Client: The target is a prophage protein from Enterobacterales, or possibly one domain of it: MSENNRMTNVPEFLGDLDAGVFMNKISAALNNVALGTDMNGGTGEVHLVFKFVQIDDGRLEVQHKLKMITPTKRGKKSEEDTTKTPMWVGKGGKMTLLPEDQGQLFGIDGSVDGKLKAVK

The starting nanobody, numbered sequentially, is: QVQLQESGGGLVQAGSSLRLACAATGSIFSRLLMGWYRQAPGKQRGMVAIIKSTGRKEYADSVKGRFTISRDNAKNTVYLQMNSLKPEDTATYYCHALPAAGTDIPPDGYDYWGQGTQVTVSS

Backbone model:
């Protein structure tokens, strides 16, 4: 397996966060902060913060924050939100929505009632 | 709570077509990914097709060119169009959903499964 198959694909990773909503928010944030800075001067900022919290063996909750600091005529406006997306950790640390071992998704009997069952 | 209901299975002759549907009901969340898996008796359950919220699709090699996954977001439903069916496609087909949590975490975890629908392809 090549080293590239073990690396997180950044465009796909960002596109998978909160079903694509996070990437759309980044695009809007970049535009809004750039426009505000160009119009009002000063310094604008966009911050992306990723926190990784283990929720199961080989599975993380990726907590992703977007913060904007936009210059205004009288000062600055600051906005932020945080959303969460579960991700599996594969070989080499590659993060994906589905695990490489798909058995991690199933109960041993194969019977489910539309909910994930805990399998020990 | 998301619940998944599969439909569209049946007994058909080789070369026939079937269309499976998986309707998500209950609480409405953005869907990160939905997909179809299948399991024949004595075999491991395996991926057949998946579709991400971005529209990206992936297929098992054994079904490429014959099966098509699609999604109707207004109905919270994912379809599997199965053409040129072979006896080797005989299995129980299960729907899987990974709903987006946003700021809310589902009480029963992140992965949801349907009860399965039987597809039997006779020679």
């Amino acid at each position: 397996m090549s080293e590239n198959n073990r690396m997180t694909n950044v465009p796909e990773f960002l596109g998978d966060l909160d079903a694509g909503v996070f990437m759309n928010k980044i695009s809007a944030a970049l535009n809004n902060v750039a426009l505000g800075t160009d119009m009002n001067g000063g310094t604008g900022e966009v911050h992306l913060v990723f926190k990784f919290v283990q929720i199961d063996d080989g599975r993380l909750e990726v907590q992703h924050k977007l913060k904007m600091i936009t210059p205004t005529k009288r000062g600055k406006k600051s906005e932020e939100d945080t959303t969460k997306t579960p991700m599996w950790v594969g070989k080499g640390g590659k993060m994906t929505l589905l695990p490489e071992d798909q058995g991690q998704l199933f109960g041993i009997d194969g019977s489910v009632d539309g909910k994930l069952k805990a399998v020990k | 709570q998301v619940q998944l209901q599969e439909s569209g299975g049946g007994l058909v002759q080789a070369g026939s077509s079937l269309r499976l549907a998986c309707a998500a009901t209950g609480s409405i969340f953005s869907r990160l990914l939905m997909g179809w898996y299948r399991q024949a008796p004595g075999k491991q359950r395996g991926m057949v097709a998946i579709i991400k919220s971005t529209g990206r699709k992936e297929y098992a090699d054994s079904v490429k060119g014959r099966f098509t996954i699609s999604r109707d977001n207004a109905k919270n439903t994912v379809y599997l169009q199965m053409n040129s069916l072979k006896p080797e496609d005989t299995a129980t087909y299960y729907c899987h959903a990974l709903p987006a949590a946003g700021t809310d975490i589902p009480p029963d975890g992140y992965d949801y499964w349907g009860q399965g629908t039987q597809v039997t392809v006779s020679s």

Consultant: Every structure and effect I describe is computed, from a model's assessment of the interface, rather than measured.

Client: What happens when the binder's tyrosine 110, in CDR3, goes to isoleucine?

Consultant: It ranks far lower. Tyr110 lies against the target's Ile55 and Pro86 and hydrogen-bonds to Glu61, whereas with isoleucine the model cannot place the binder reliably. Hydrophobicity alone seems insufficient here.

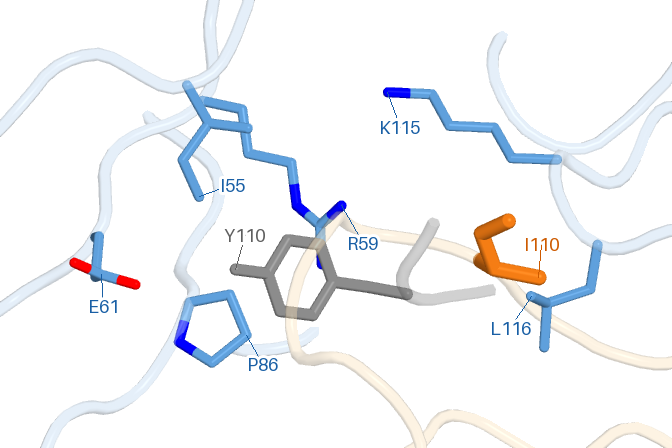
Tyrosine 110 (gray) to isoleucine (orange), with target residues including Ile55, Glu61 and Pro86 in blue. Throughout, dashed lines are the polar contacts of just the one model drawn; the discussion ignores those that don't recur across predictions.

Client: And leucine 33 to tyrosine in CDR1, together with tyrosine 112 to arginine in CDR3?

Consultant: The pair is predicted to be severely damaging. In the parent, the best design so far, Leu33 meets the target's Leu97 and Leu98, while Tyr112 only grazes its Leu116. The variant has no dependable binding arrangement, and either substitution could be responsible.

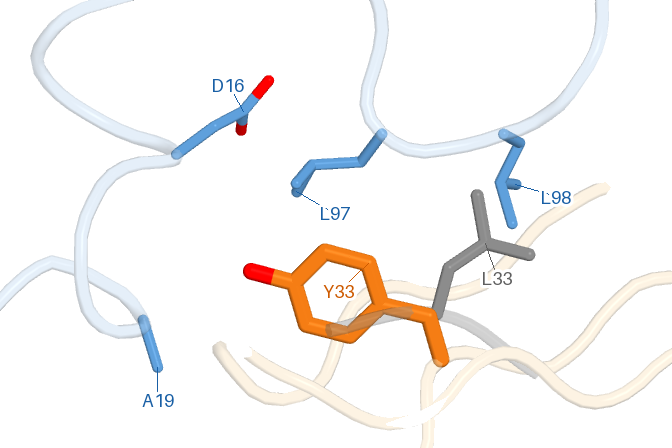
Leucine 33 to tyrosine, near the target's Leu97 and Leu98.

Client: What about tyrosine 110 to threonine?

Consultant: Predicted affinity falls sharply, and the binder's placement is again uncertain. Threonine has a hydroxyl, but is probably too short to reach the target's Glu61 or cover Ile55 and Pro86 as the ring does. The starting design remains the parent.

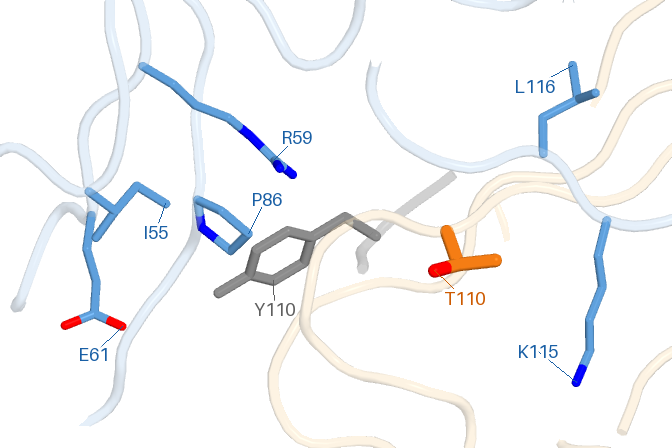
Tyrosine 110 to threonine, with the target's Ile55, Glu61 and Pro86.

Client: How does isoleucine 105 to threonine fare, also in CDR3?

Consultant: It is predicted to improve binding. Isoleucine only brushes the target's Glu61 and Lys84, while threonine hydrogen-bonds to both. A small polar side chain plausibly suits these charged neighbours better than a hydrocarbon does, since its hydroxyl can both donate and accept. Thr105 is carried forward.

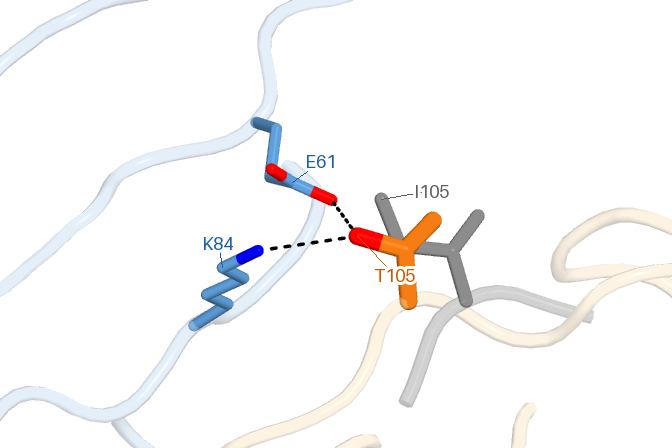
Isoleucine 105 to threonine, beside the target's Glu61 and Lys84.

Client: In the same loop, what of proline 99 to leucine with alanine 101 to glycine?

Consultant: Together they rank higher, and both join the parent. Pro99 has no stable contact, whereas Leu99 skims the target's Pro86. Ala101 lightly touches Lys84, and Gly101 extends that to Asp18 and Thr85. The binder's Tyr110 also settles against Glu61. A more flexible loop may fit better, but the two effects cannot be separated.

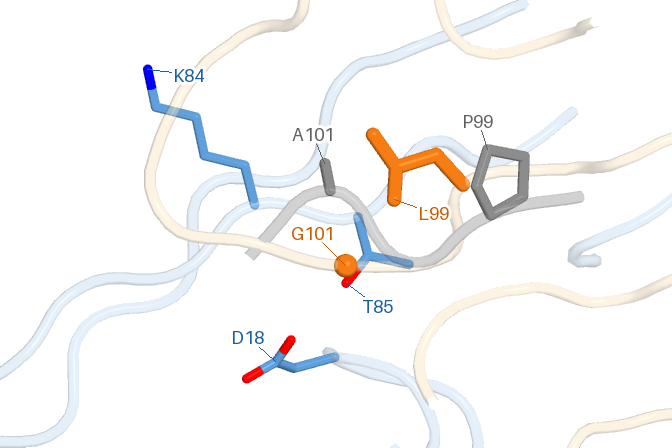
Proline 99 to leucine and alanine 101 to glycine, with the target's Asp18, Lys84 and Thr85.

Client: What does glycine 102 to serine do in CDR3?

Consultant: It is predicted to be tolerated, without displacing the parent. The backbone of Gly102 hydrogen-bonds to the target's Asp18 and to the backbone of Lys84. Serine keeps only the Lys84 bond, which suggests that the link to Asp18 is dispensable.

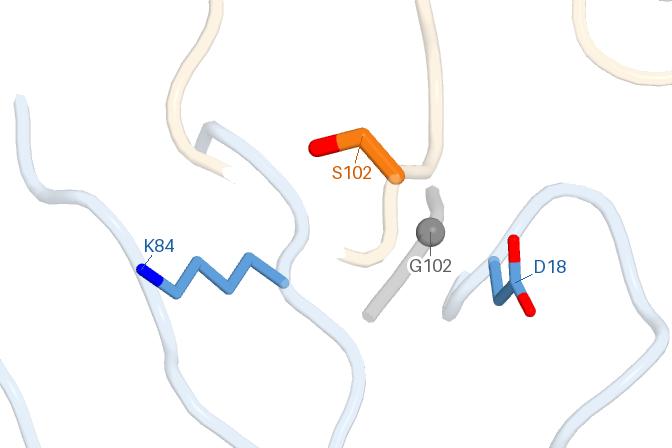
Glycine 102 to serine, with the target's Asp18 and Lys84.

Client: Back in CDR1, what about leucine 33 to valine?

Consultant: Predicted affinity hardly moves, so leucine stays. Leu33 rests against the target's Leu97 and Leu98, while the shorter valine just reaches Leu97. Full coverage of that leucine pair from this position appears unnecessary.

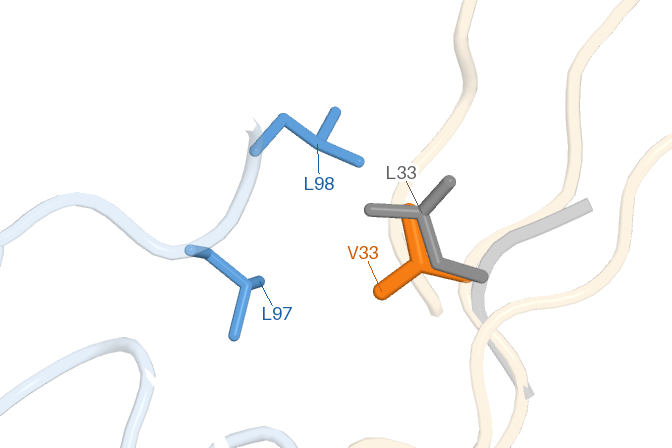
Leucine 33 to valine, opposite the target's Leu97 and Leu98.

Client: And tyrosine 110 to tryptophan?

Consultant: It ranks about level with the parent, which keeps tyrosine. Tryptophan gives up the target's Ile55 and the hydrogen bond to Glu61, but still lies against Glu61 and Pro86 and adds Lys84. Set beside isoleucine and threonine, this suggests that a broad aromatic face matters more than that particular hydrogen bond.

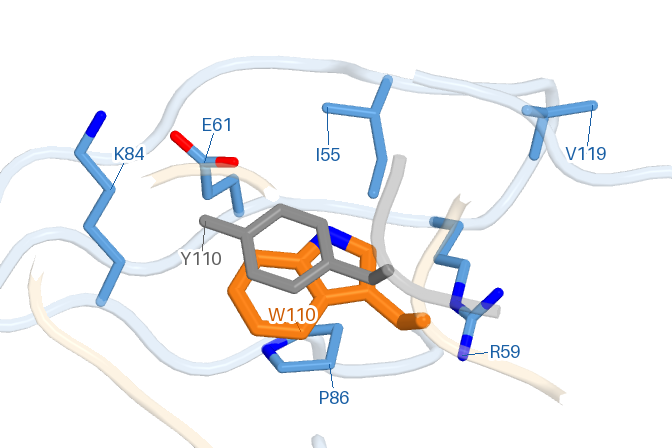
Tyrosine 110 to tryptophan, among the target's Ile55, Glu61, Lys84 and Pro86.

Client: How does leucine 99 to tyrosine compare?

Consultant: Predicted binding is essentially unchanged, and Leu99 is retained. Either side chain makes only glancing contact with the target's Pro86. Elsewhere, the binder's Thr54 meets Gly20 and its Trp113 hydrogen-bonds to the backbone of Leu105, while Tyr110 loses its close fit against Glu61. Those changes may offset one another.

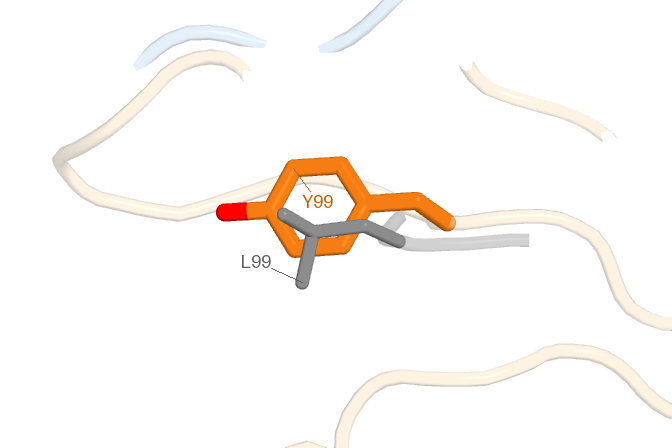
Leucine 99 to tyrosine, with no target residue near enough to be drawn.

Client: Moving to CDR2, what is the effect of isoleucine 50 to valine?

Consultant: The substitution is predicted to be neutral, leaving the parent as it is. Both residues sit against the target's Leu98, so the smaller branched hydrophobe seems sufficient. The binder's His96 loses contact with the target's Leu105, at no evident cost.

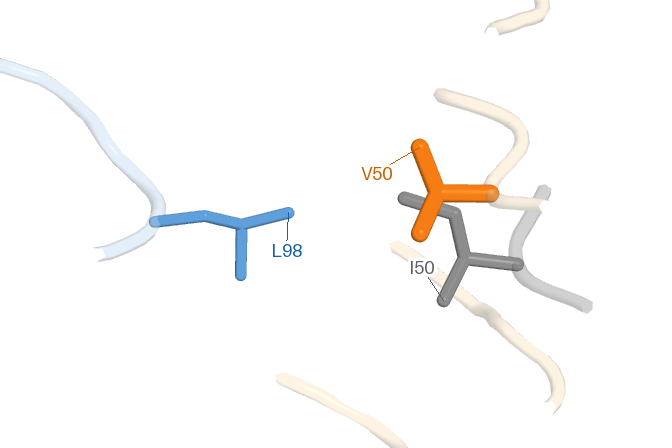
Isoleucine 50 to valine, next to the target's Leu98.

Client: What about tyrosine 110 to arginine?

Consultant: That is predicted to impair binding greatly. Arginine might in principle pair with the target's Glu61, but it holds no lasting contact, giving up Ile55, Glu61 and Pro86. The binder shifts, its Ala100 meets Leu97, and its Asp111 loses a salt bridge to Arg59. A flexible, charged chain is apparently a poor replacement for a ring.

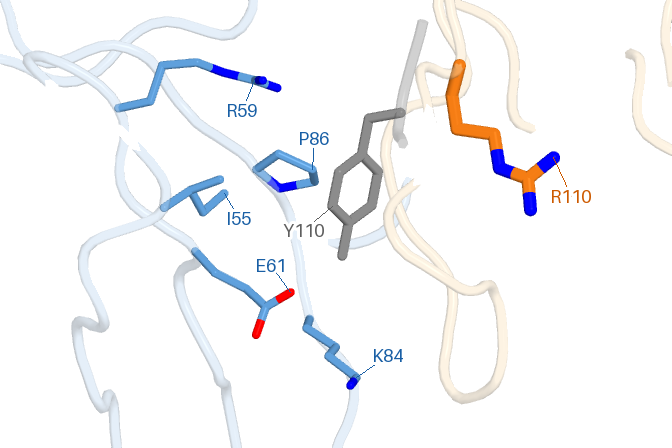
Tyrosine 110 to arginine, with the target's Ile55, Arg59, Glu61 and Pro86.

Client: And serine 53 to alanine, in CDR2?

Consultant: Predicted affinity rises, and Ala53 is carried forward. Serine in the parent and alanine in the variant both make only faint contact with the target's Ala19, so the local contacts do not explain it. The binder's Arg31, in CDR1, does come to rest against Asp18, which may point to an indirect effect.

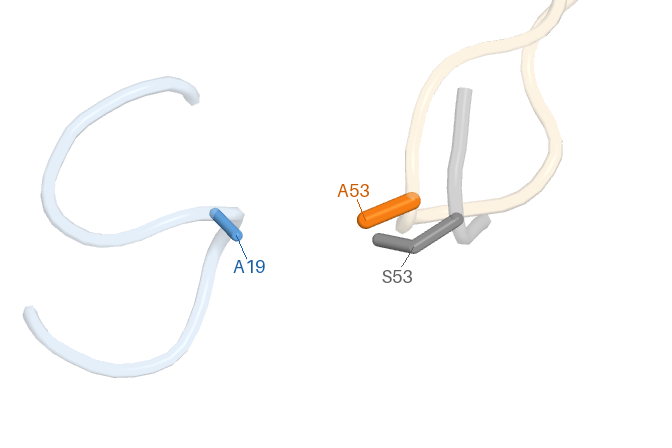
Serine 53 to alanine, near the target's Ala19.

Client: What follows from glycine 102 to arginine?

Consultant: It ranks far below the parent. Arginine forms a salt bridge with the target's Asp18, but glycine's backbone bonds to Asp18 and Lys84 disappear and the binder moves. Its Gly101 and Thr103 take over bonding to Lys84, and Pro107 meets Ile55. Meanwhile, Arg31 comes away from Asp18 and Ala19, and His96 from the target's Leu105. The new charge pair seems not to repay the rearrangement.

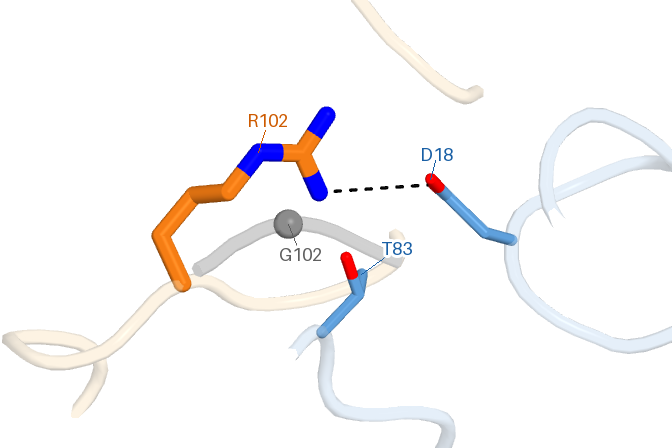
Glycine 102 to arginine, with the target's Asp18 and Thr83.

Client: One residue along, how about threonine 103 to glutamate?

Consultant: This is predicted to diminish binding, so threonine stays. Thr103 skirts the target's Thr82, Thr83 and Lys84, while Glu103 bonds to Lys84 through its backbone, without a salt bridge. The binder's Ser30 and Leu32 engage Asp18, and Leu32 also meets Ala19, but Arg31 loses both partners, including its salt bridge to Asp18. That exchange may be the cost.

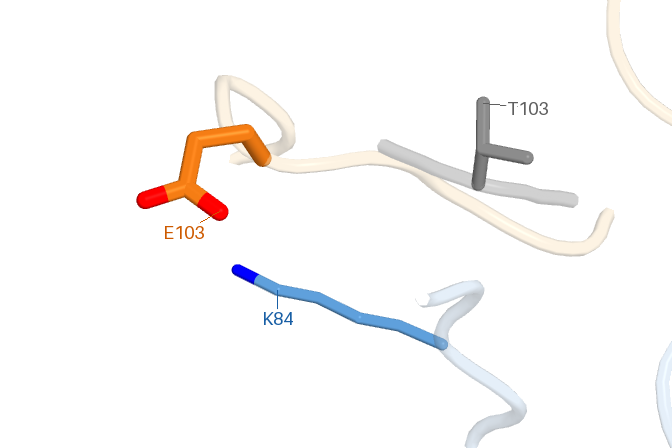
Threonine 103 to glutamate by the target's Lys84, with the old binder laid onto the new pose.

Client: What does lysine 52 to arginine do in CDR2?

Consultant: It ranks much the same, and lysine is kept. Each forms a salt bridge with the target's Asp16, so either positive side chain appears to serve.

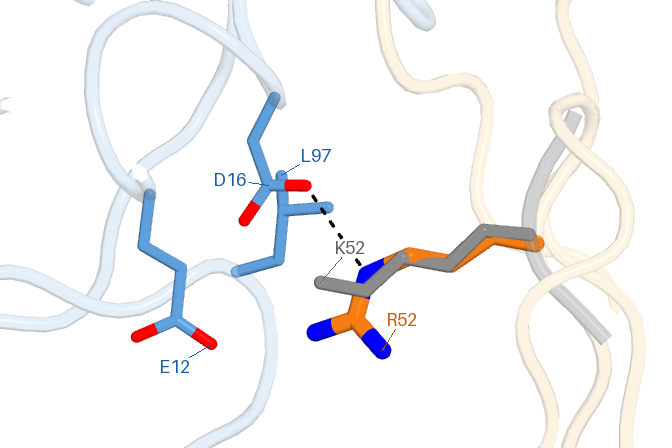
Lysine 52 to arginine, with the target's Glu12, Asp16 and Leu97.

Client: And glycine 102 to tryptophan?

Consultant: Predicted affinity falls. Tryptophan keeps the backbone bond to the target's Lys84 and spreads over Glu61, Lys84, Thr85 and Pro86, but loses glycine's bond to Asp18. The binder's Ala53 closes on Ala19, yet Arg31 loses its close fit against Asp18, and Thr105 its hydrogen bond to Lys84. With serine tolerated and arginine damaging, I infer that large side chains here disturb neighbouring interactions.

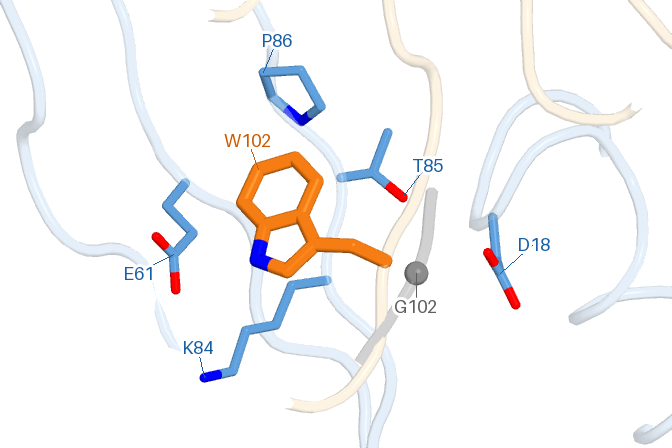
Glycine 102 to tryptophan, among the target's Asp18, Glu61, Lys84, Thr85 and Pro86.

Client: Which design is best overall?

Consultant: The one combining serine 53 to alanine, proline 99 to leucine, alanine 101 to glycine and isoleucine 105 to threonine. It ranks far higher than the start, and its interface is predicted with confidence.

Its sequence is: QVQLQESGGGLVQAGSSLRLACAATGSIFSRLLMGWYRQAPGKQRGMVAIIKATGRKEYADSVKGRFTISRDNAKNTVYLQMNSLKPEDTATYYCHALLAGGTDTPPDGYDYWGQGTQVTVSS

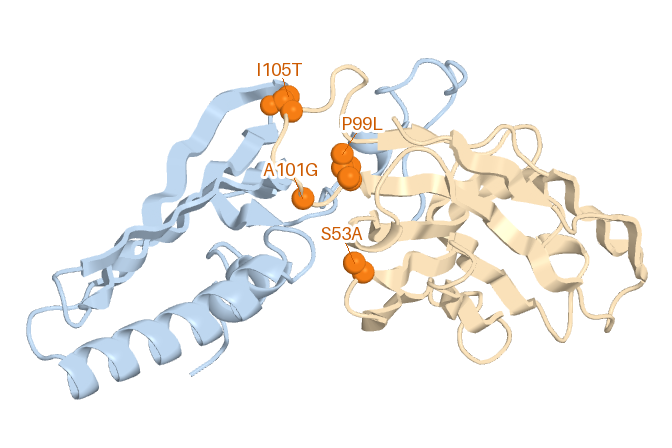
The final complex, with the target pale blue, the binder pale orange and the side chains that differ from the start as orange spheres.

Client: What does this target want from a binder?

Consultant: Most clearly, the predictions favor an aromatic residue at binder position 110, tyrosine or tryptophan, over the target's strand surface around Glu61 and Pro86. Nearby, they favor threonine at 105 to hydrogen-bond with Glu61 and Lys84, and glycine or serine at 102, whose backbone pairs with Lys84. Leu99 and Gly101 are favored as a pair, and alanine is preferred to serine at 53.

The target's acidic loop is met by positive side chains: lysine or arginine at 52 for Asp16, and Arg31 for Asp18. Its Leu97 and Leu98 accept leucine or valine at binder position 33, and isoleucine or valine at 50. In the model, the binder's Asp111 also pairs with Arg59, and framework residues Tyr37, Arg45 and Trp113 cover the helical patch at Leu105 and Phe106. No trial varies those residues or Arg31, so their importance is only inferred from contacts.

The predictions argue against isoleucine, threonine or arginine at 110, large side chains at 102, glutamate at 103, and Tyr33 combined with Arg112. A new salt bridge or a wider contact is not enough in itself, since it can come at the expense of interactions the binder already has.